# Shaping an antibody Fv against a Corallincola DUF6471 protein

The target is a DUF6471 domain-containing protein from Corallincola.

Target sequence: MTTDTPPAFDSVIKRLVRTMMAQSGMTYAELSKQLYLQFGTTQLDNNLRSKVNKGKMSADLFIQILSVCKFSVSPEIVKQVIEATQSQ

Starting Fv, numbered sequentially along each chain: VH: QVQLQQSGAEVMKPGASVKISCKGTGYTFTKSVMEWVKQRPGHGLERIGEIFLPFDSTNYNEKFRGKATFTADKSSKTAYMQLSSLTSEDSAVYYCARITVGREFTAYWGQGTSVTVSS VL: DVLMTQTPLSLPVSLGDQASISCRSSQSLDNFLGDSFLEWYLQKPGQSPKLLIYKASNRFSGVPDRFSGSGSGTDFTLKISRVEAEDLGVYYCFQRSFTPSTFGGGTKLEIK

All structures and binding effects described here are computed predictions, not measurements.

## The heavy-chain loops and their light-chain neighbours

Step 1 swaps VH serine 57 to lysine in CDR-H2, and predicted affinity is essentially unchanged. The serine only grazes target Lys33, and the lysine is just as remote from target Ala29 and Asp45. VL Thr99 gains a hydrogen bond to target Glu30, with no evident benefit. The starting design remains the current lead.

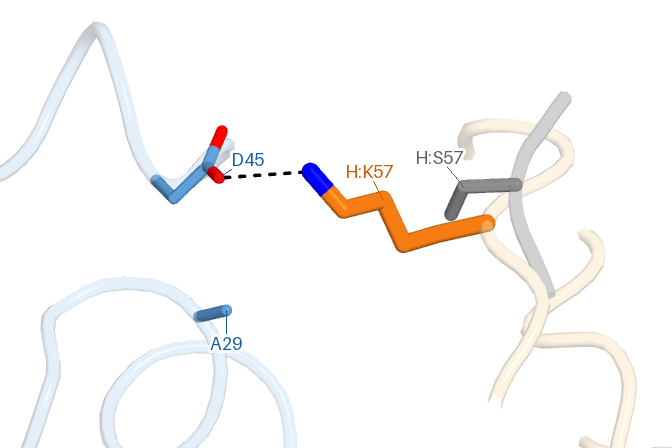
VH serine 57 to lysine near target Ala29 and Asp45, with the old side chain gray, the new one orange and target residues blue. Dashes in these pictures mark polar contacts in a single prediction; the text follows the consensus of the predictions, so the two can differ.

Step 2 combines VH valine 101 to serine in CDR-H3 with VL arginine 96 to glutamine and VL serine 97 to glutamate in CDR-L3. The variant is predicted to bind worse. In the current lead, VH Val101 rests against target Tyr36, while VL Arg96 skims target Lys70 and VL Ser97 forms a backbone hydrogen bond with it. The variant cannot be placed reliably. Losing valine's nonpolar surface may matter, but no single swap can be blamed.

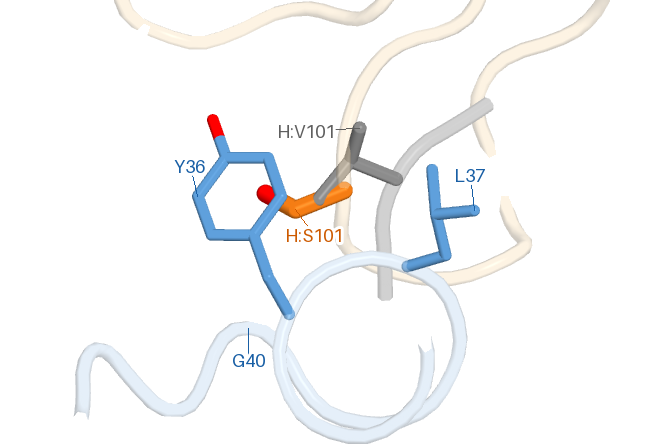
VH valine 101 to serine, with target Tyr36, Leu37 and Gly40.

In step 3, VL asparagine 31 to isoleucine in CDR-L1 gives lower predicted affinity. The asparagine lies against target Ser67 and hydrogen-bonds to it. The new binding geometry is uncertain, but an isoleucine side chain cannot form that bond, which is a plausible cost.

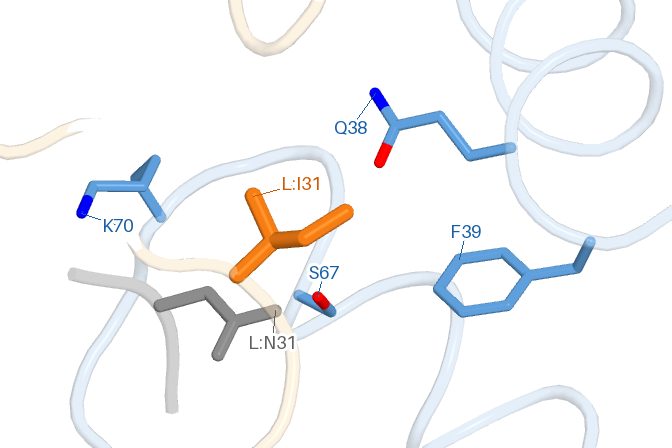
VL asparagine 31 to isoleucine, with target Gln38, Phe39, Ser67 and Lys70.

Step 4 makes three VH swaps: phenylalanine 52 to glutamate in CDR-H2, valine 101 to tryptophan and glycine 102 to tyrosine. The modelled interface deteriorates. Originally VH Phe52 covers target Lys33 and Leu37, VH Val101 meets target Tyr36, and VH Gly102 bonds backbone to backbone with target Leu37. No dependable arrangement emerges. A charge on a nonpolar contact and extra bulk in CDR-H3 are both suspects.

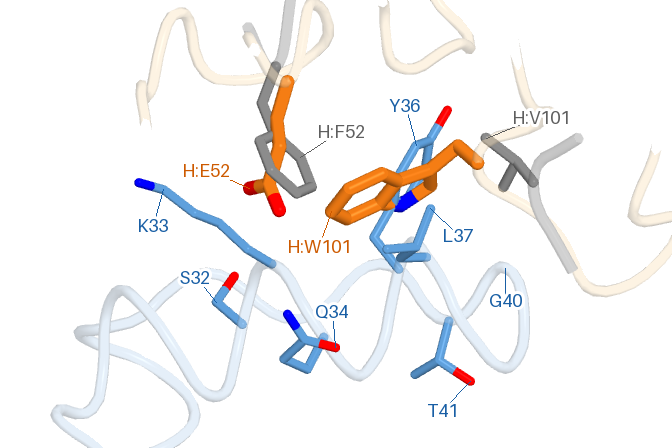
VH valine 101 to tryptophan and phenylalanine 52 to glutamate, overlaid on the earlier pose near target Lys33, Tyr36 and Leu37.

Step 5 tests VH valine 101 to isoleucine alone, and predicted affinity is lower. Isoleucine adds just one carbon, yet the contact with target Tyr36 gives way to an uncertain placement. Shape may therefore matter here as much as hydrophobicity.

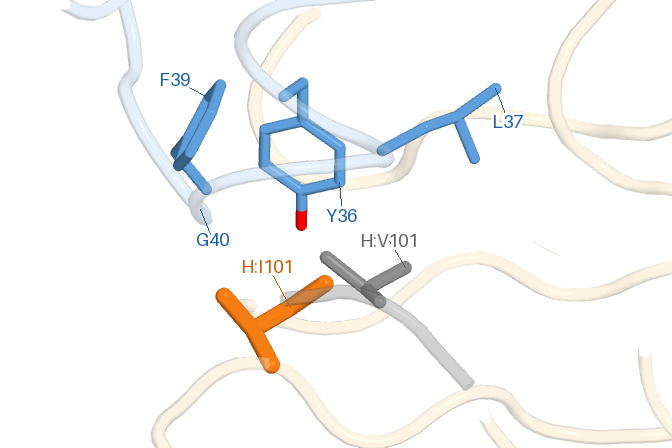
VH valine 101 to isoleucine, with target Tyr36, Leu37, Phe39 and Gly40.

Step 6 pairs VH glycine 102 to serine with VL arginine 96 to threonine, and the Fv is predicted to bind worse. The glycine supplies the backbone bond to target Leu37, whereas the arginine sits at the fringe of target Lys70. With no trustworthy model of the new complex, their effects cannot be separated.

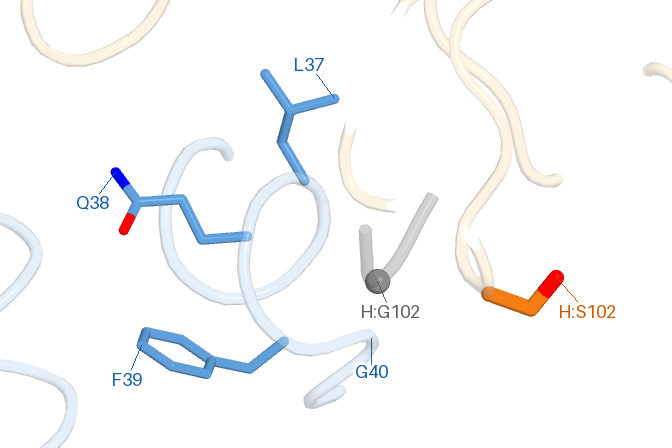
VH glycine 102 to serine, overlaid on the earlier pose beside target Leu37, Gln38, Phe39 and Gly40.

With VH glycine 102 to tyrosine on its own in step 7, the modelled interface deteriorates. Its geometry is unresolved. Glycine lets a loop bend tightly and approach closely, so a large side chain may hinder the backbone bond to target Leu37.

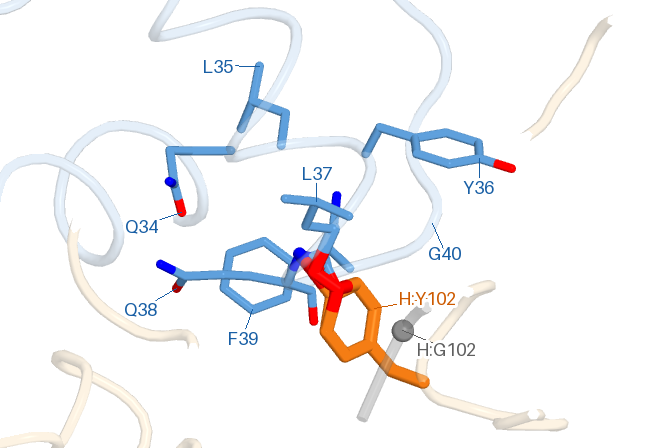
VH glycine 102 to tyrosine, beside the target stretch from Gln34 to Gly40.

Step 8 swaps VH phenylalanine 55 to leucine in CDR-H2 and VL asparagine 31 to tyrosine. Predicted affinity is lower. The phenylalanine touches target Ser32, Lys33, Tyr36 and Leu44, and the asparagine bonds to target Ser67. Neither replacement can be located with confidence, and either could be responsible.

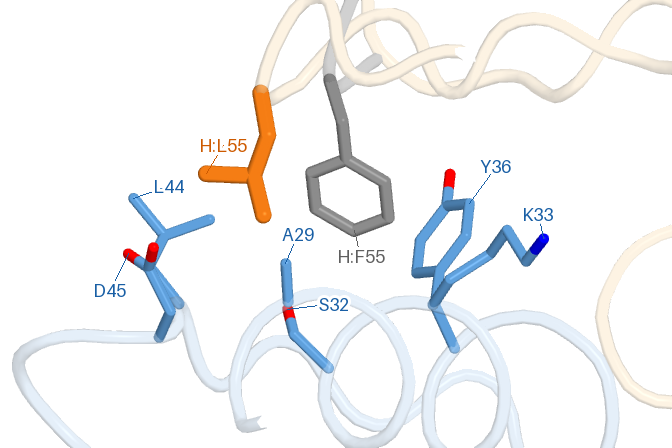
VH phenylalanine 55 to leucine, with target Ser32, Lys33, Tyr36 and Leu44.

Step 9 joins VH valine 101 to isoleucine, VH glycine 102 to asparagine and VL serine 97 to threonine, and this version is predicted to bind worse. The original residues engage target Tyr36, Leu37 and Lys70, respectively, while the variant has no well-defined position. The isoleucine is unfavourable alone, so this says little about its companions. The starting design is still the current lead.

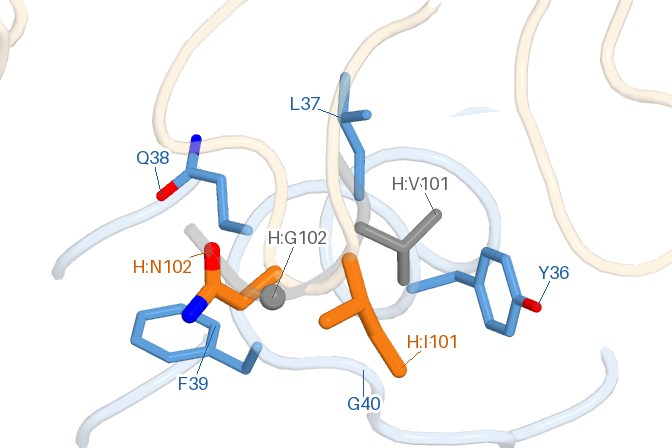
VH valine 101 to isoleucine and glycine 102 to asparagine, overlaid on the earlier pose near target Tyr36, Leu37 and Gln38.

## CDR-H1, CDR-H2 and the surface around target Leu44

Step 10 brings together VH phenylalanine 55 to isoleucine, VH isoleucine 99 to methionine in CDR-H3, and VL aspartate 30 to tryptophan in CDR-L1. The modelled interface improves. VH Ile55 keeps the contact with target Leu44 but trades Ser32, Lys33 and Tyr36 for Ala29 and Asp45. VH Met99 gives up the isoleucine's steady contact with target Leu37, and VL Trp30, like the aspartate, only brushes target Lys70.

Elsewhere, VL Leu33 settles against target Ser67, VL Arg96 hydrogen-bonds to the backbone of target Leu37, and VL Thr99 bonds to target Glu30. The gain may come from a broader reseating of the Fv, and cannot be assigned to one swap. All three enter the current lead.

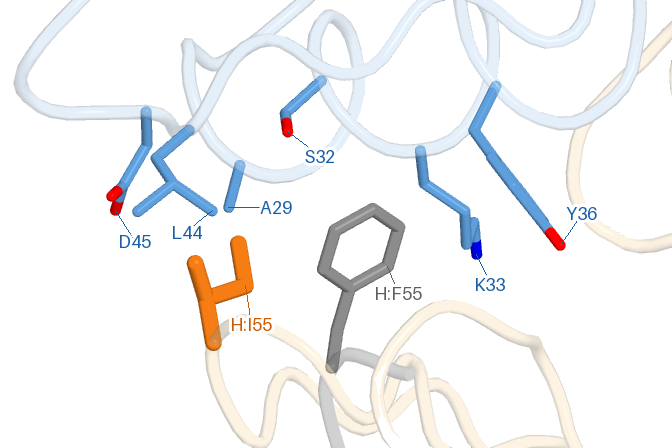
VH phenylalanine 55 to isoleucine, with target Ala29, Ser32, Lys33, Tyr36, Leu44 and Asp45.

Step 11 swaps VH isoleucine 55 to histidine, and predicted affinity is lower. The isoleucine's fit against target Ala29, Leu44 and Asp45 is replaced by an unreliable model. A flat, polar ring may suit this partly hydrophobic patch less well.

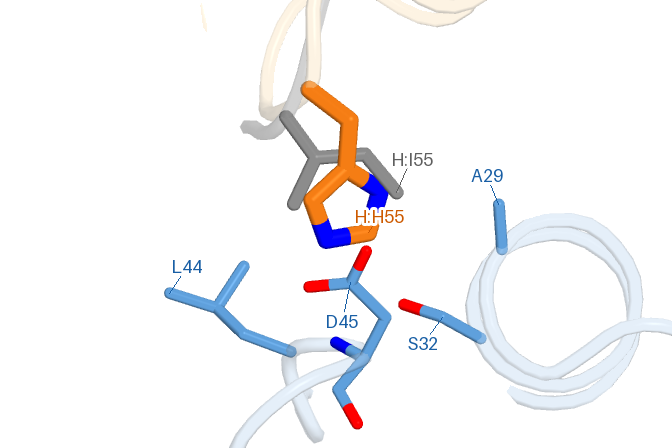
VH isoleucine 55 to histidine, with target Ala29, Ser32, Leu44 and Asp45.

In step 12, VH lysine 31 to phenylalanine in CDR-H1 gives higher predicted affinity. The lysine contributes only a backbone hydrogen bond to target Tyr36. Phenylalanine keeps it and lays its ring against target Tyr36, Thr42 and Leu44, while VH Pro54 also reaches Leu44. Burying this largely nonpolar surface probably explains the gain, and the swap joins the current lead.

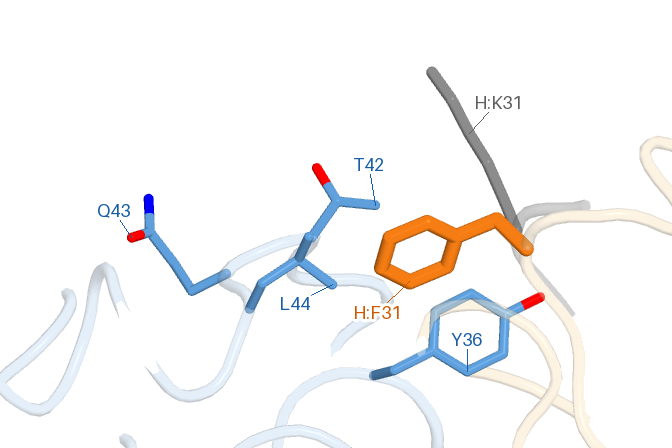
VH lysine 31 to phenylalanine, with target Tyr36, Thr42, Gln43 and Leu44.

After VH serine 57 to arginine in step 13, the Fv is predicted to bind worse. Arginine presses against target Ala29, which the serine hardly reaches, and VL Phe32 picks up target Val73. However, VH Phe52 loses target Tyr36, which may outweigh those additions. Neither long, basic residue tried here helps, so the serine stays.

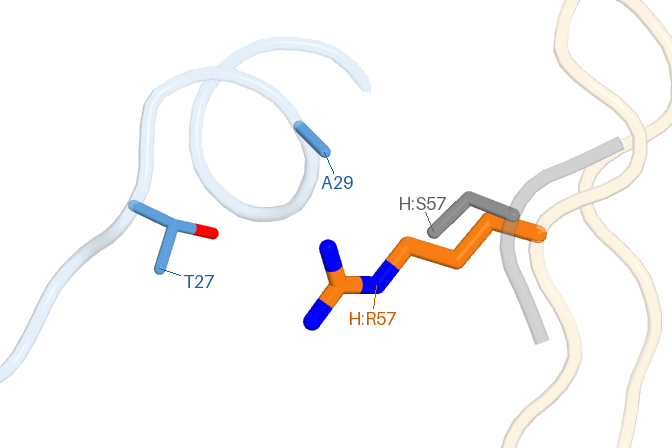
VH serine 57 to arginine, with target Thr27 and Ala29.

## CDR-H3 at target Tyr36 and Leu37

Step 14 swaps VH valine 101 to leucine, and predicted affinity is much lower. Valine sits against target Tyr36 and Leu37. Leucine shifts to Leu37 and Gln38 and makes a backbone-to-backbone bond with Leu37, but the Tyr36 contact disappears, as does VL Arg96's bond to the Leu37 backbone. Together with the isoleucine result, this suggests a site fitted to valine's compact shape.

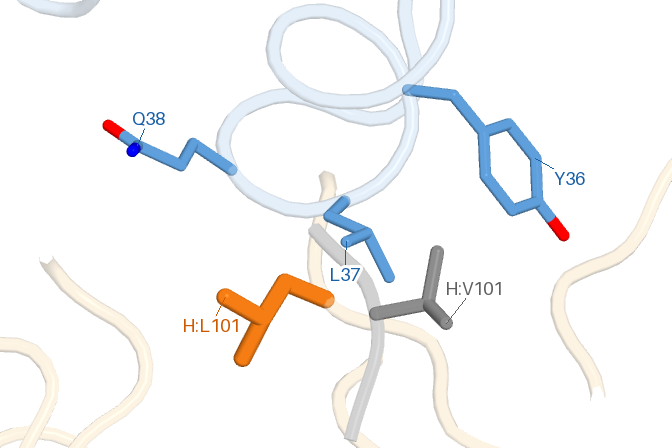
VH valine 101 to leucine, with target Tyr36, Leu37 and Gln38.

## CDR-L1 and CDR-L3 along the target's Lys70 loop

Step 15 tests VL asparagine 31 to tyrosine alone, and the modelled interface deteriorates. Tyrosine touches target Ser67, Lys70 and Phe71 and bonds to the backbone of Phe71 and Ser72. Yet the hydrogen bond to Ser67 is gone, VL Phe32 leaves target Ile63, and VL Arg96 releases target Leu37. A residue can gain contacts while costing its neighbours theirs. Both tyrosine and isoleucine results are consistent with the small amide's bond to Ser67 being valuable.

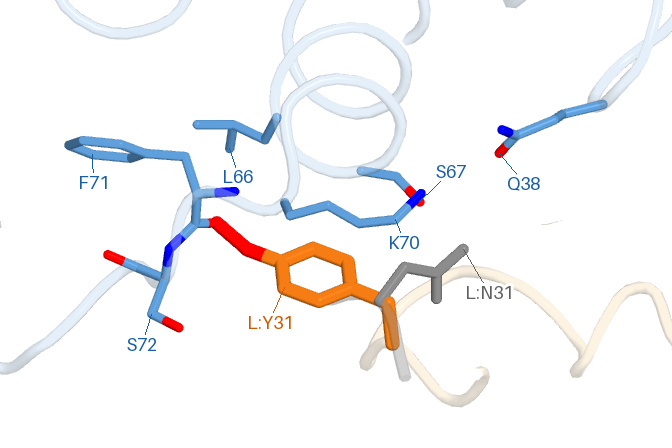
VL asparagine 31 to tyrosine, with target Ser67, Lys70, Phe71 and Ser72.

Step 16 pairs VL leucine 29 to aspartate in CDR-L1 with VL phenylalanine 98 to methionine in CDR-L3, and the design is predicted to bind better. Where the leucine scarcely meets target Lys70, the aspartate forms a backbone hydrogen bond with it. The methionine preserves the phenylalanine's contact with that lysine. VL Trp30 now also makes a backbone bond with target Lys70 and lies against Lys70 and Phe71. CDR-L1 appears to sit more snugly, though either swap could be the cause. Both pass into the current lead.

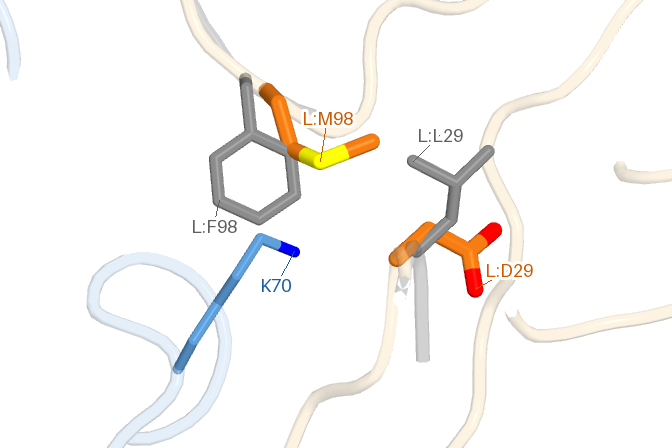
VL phenylalanine 98 to methionine and leucine 29 to aspartate, with target Lys70.

With VL tryptophan 30 to glutamine in step 17, predicted affinity is lower. Tryptophan spans target Lys70, Phe71 and Ser72 and has the backbone bond with Lys70. Glutamine retains only a faint contact with Lys70, and VL Phe32 loses target Val73. The broad ring probably helps hold CDR-L1 against this loop.

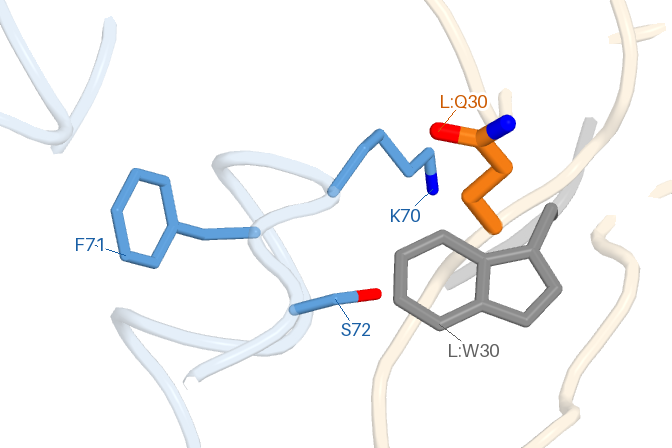
VL tryptophan 30 to glutamine, with target Lys70, Phe71 and Ser72.

## CDR-H1 at target Tyr36

Step 18 swaps VH phenylalanine 31 to serine, and the modelled interface deteriorates sharply. The backbone bond to target Tyr36 survives, but the ring's contacts with Tyr36, Thr42 and Leu44 vanish, and VH Pro54 loses Leu44. Lysine and serine both make the bond, so phenylalanine's advantage most likely lies in covering this patch.

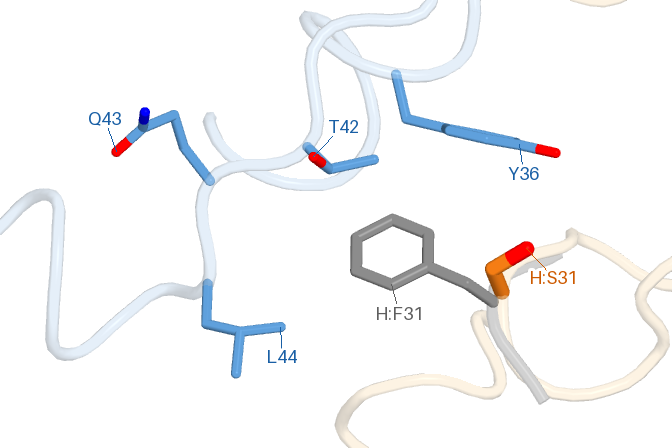
VH phenylalanine 31 to serine, with target Tyr36, Thr42, Gln43 and Leu44.

## What this target wants from a binder

The best design is the one from step 16, which is predicted to bind far better than the start and has a confidently modelled interface. It carries the swaps to VH Phe31, Ile55 and Met99 and VL Asp29, Trp30 and Met98.

Final sequence: VH: QVQLQQSGAEVMKPGASVKISCKGTGYTFTFSVMEWVKQRPGHGLERIGEIFLPIDSTNYNEKFRGKATFTADKSSKTAYMQLSSLTSEDSAVYYCARMTVGREFTAYWGQGTSVTVSS VL: DVLMTQTPLSLPVSLGDQASISCRSSQSDWNFLGDSFLEWYLQKPGQSPKLLIYKASNRFSGVPDRFSGSGSGTDFTLKISRVEAEDLGVYYCFQRSMTPSTFGGGTKLEIK

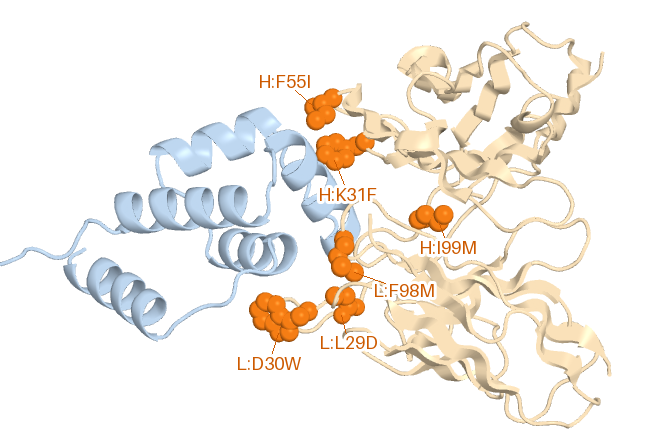
The final complex, with the target pale blue, the binder pale orange and side chains that differ from the start as orange spheres.

Around target Tyr36, Leu37 and Leu44, the predictions favor nonpolar side chains of the appropriate size: an aromatic ring at VH 31, isoleucine over histidine at VH 55, valine at VH 101, and glycine at VH 102 for a close backbone approach. VH Val33 and Phe52 add packing in the final model, and VH Glu50 forms a salt bridge with target Lys33, though none of these is tested alone.

Along target Ser67 to Ser72, the predictions favor a small hydrogen-bonding residue at VL 31, a broad ring at VL 30, and the VL Asp29 and Met98 pair beside target Lys70. VL Phe32 and Leu33 cover the nearby hydrophobic surface around target Ile63.

The predictions argue against extra bulk at VH 101, VH 102 or VL 31, a small polar residue at VH 31, and arginine at VH 57. They also warn against new contacts that come at the expense of established ones, particularly VL Arg96's bond to the backbone of target Leu37.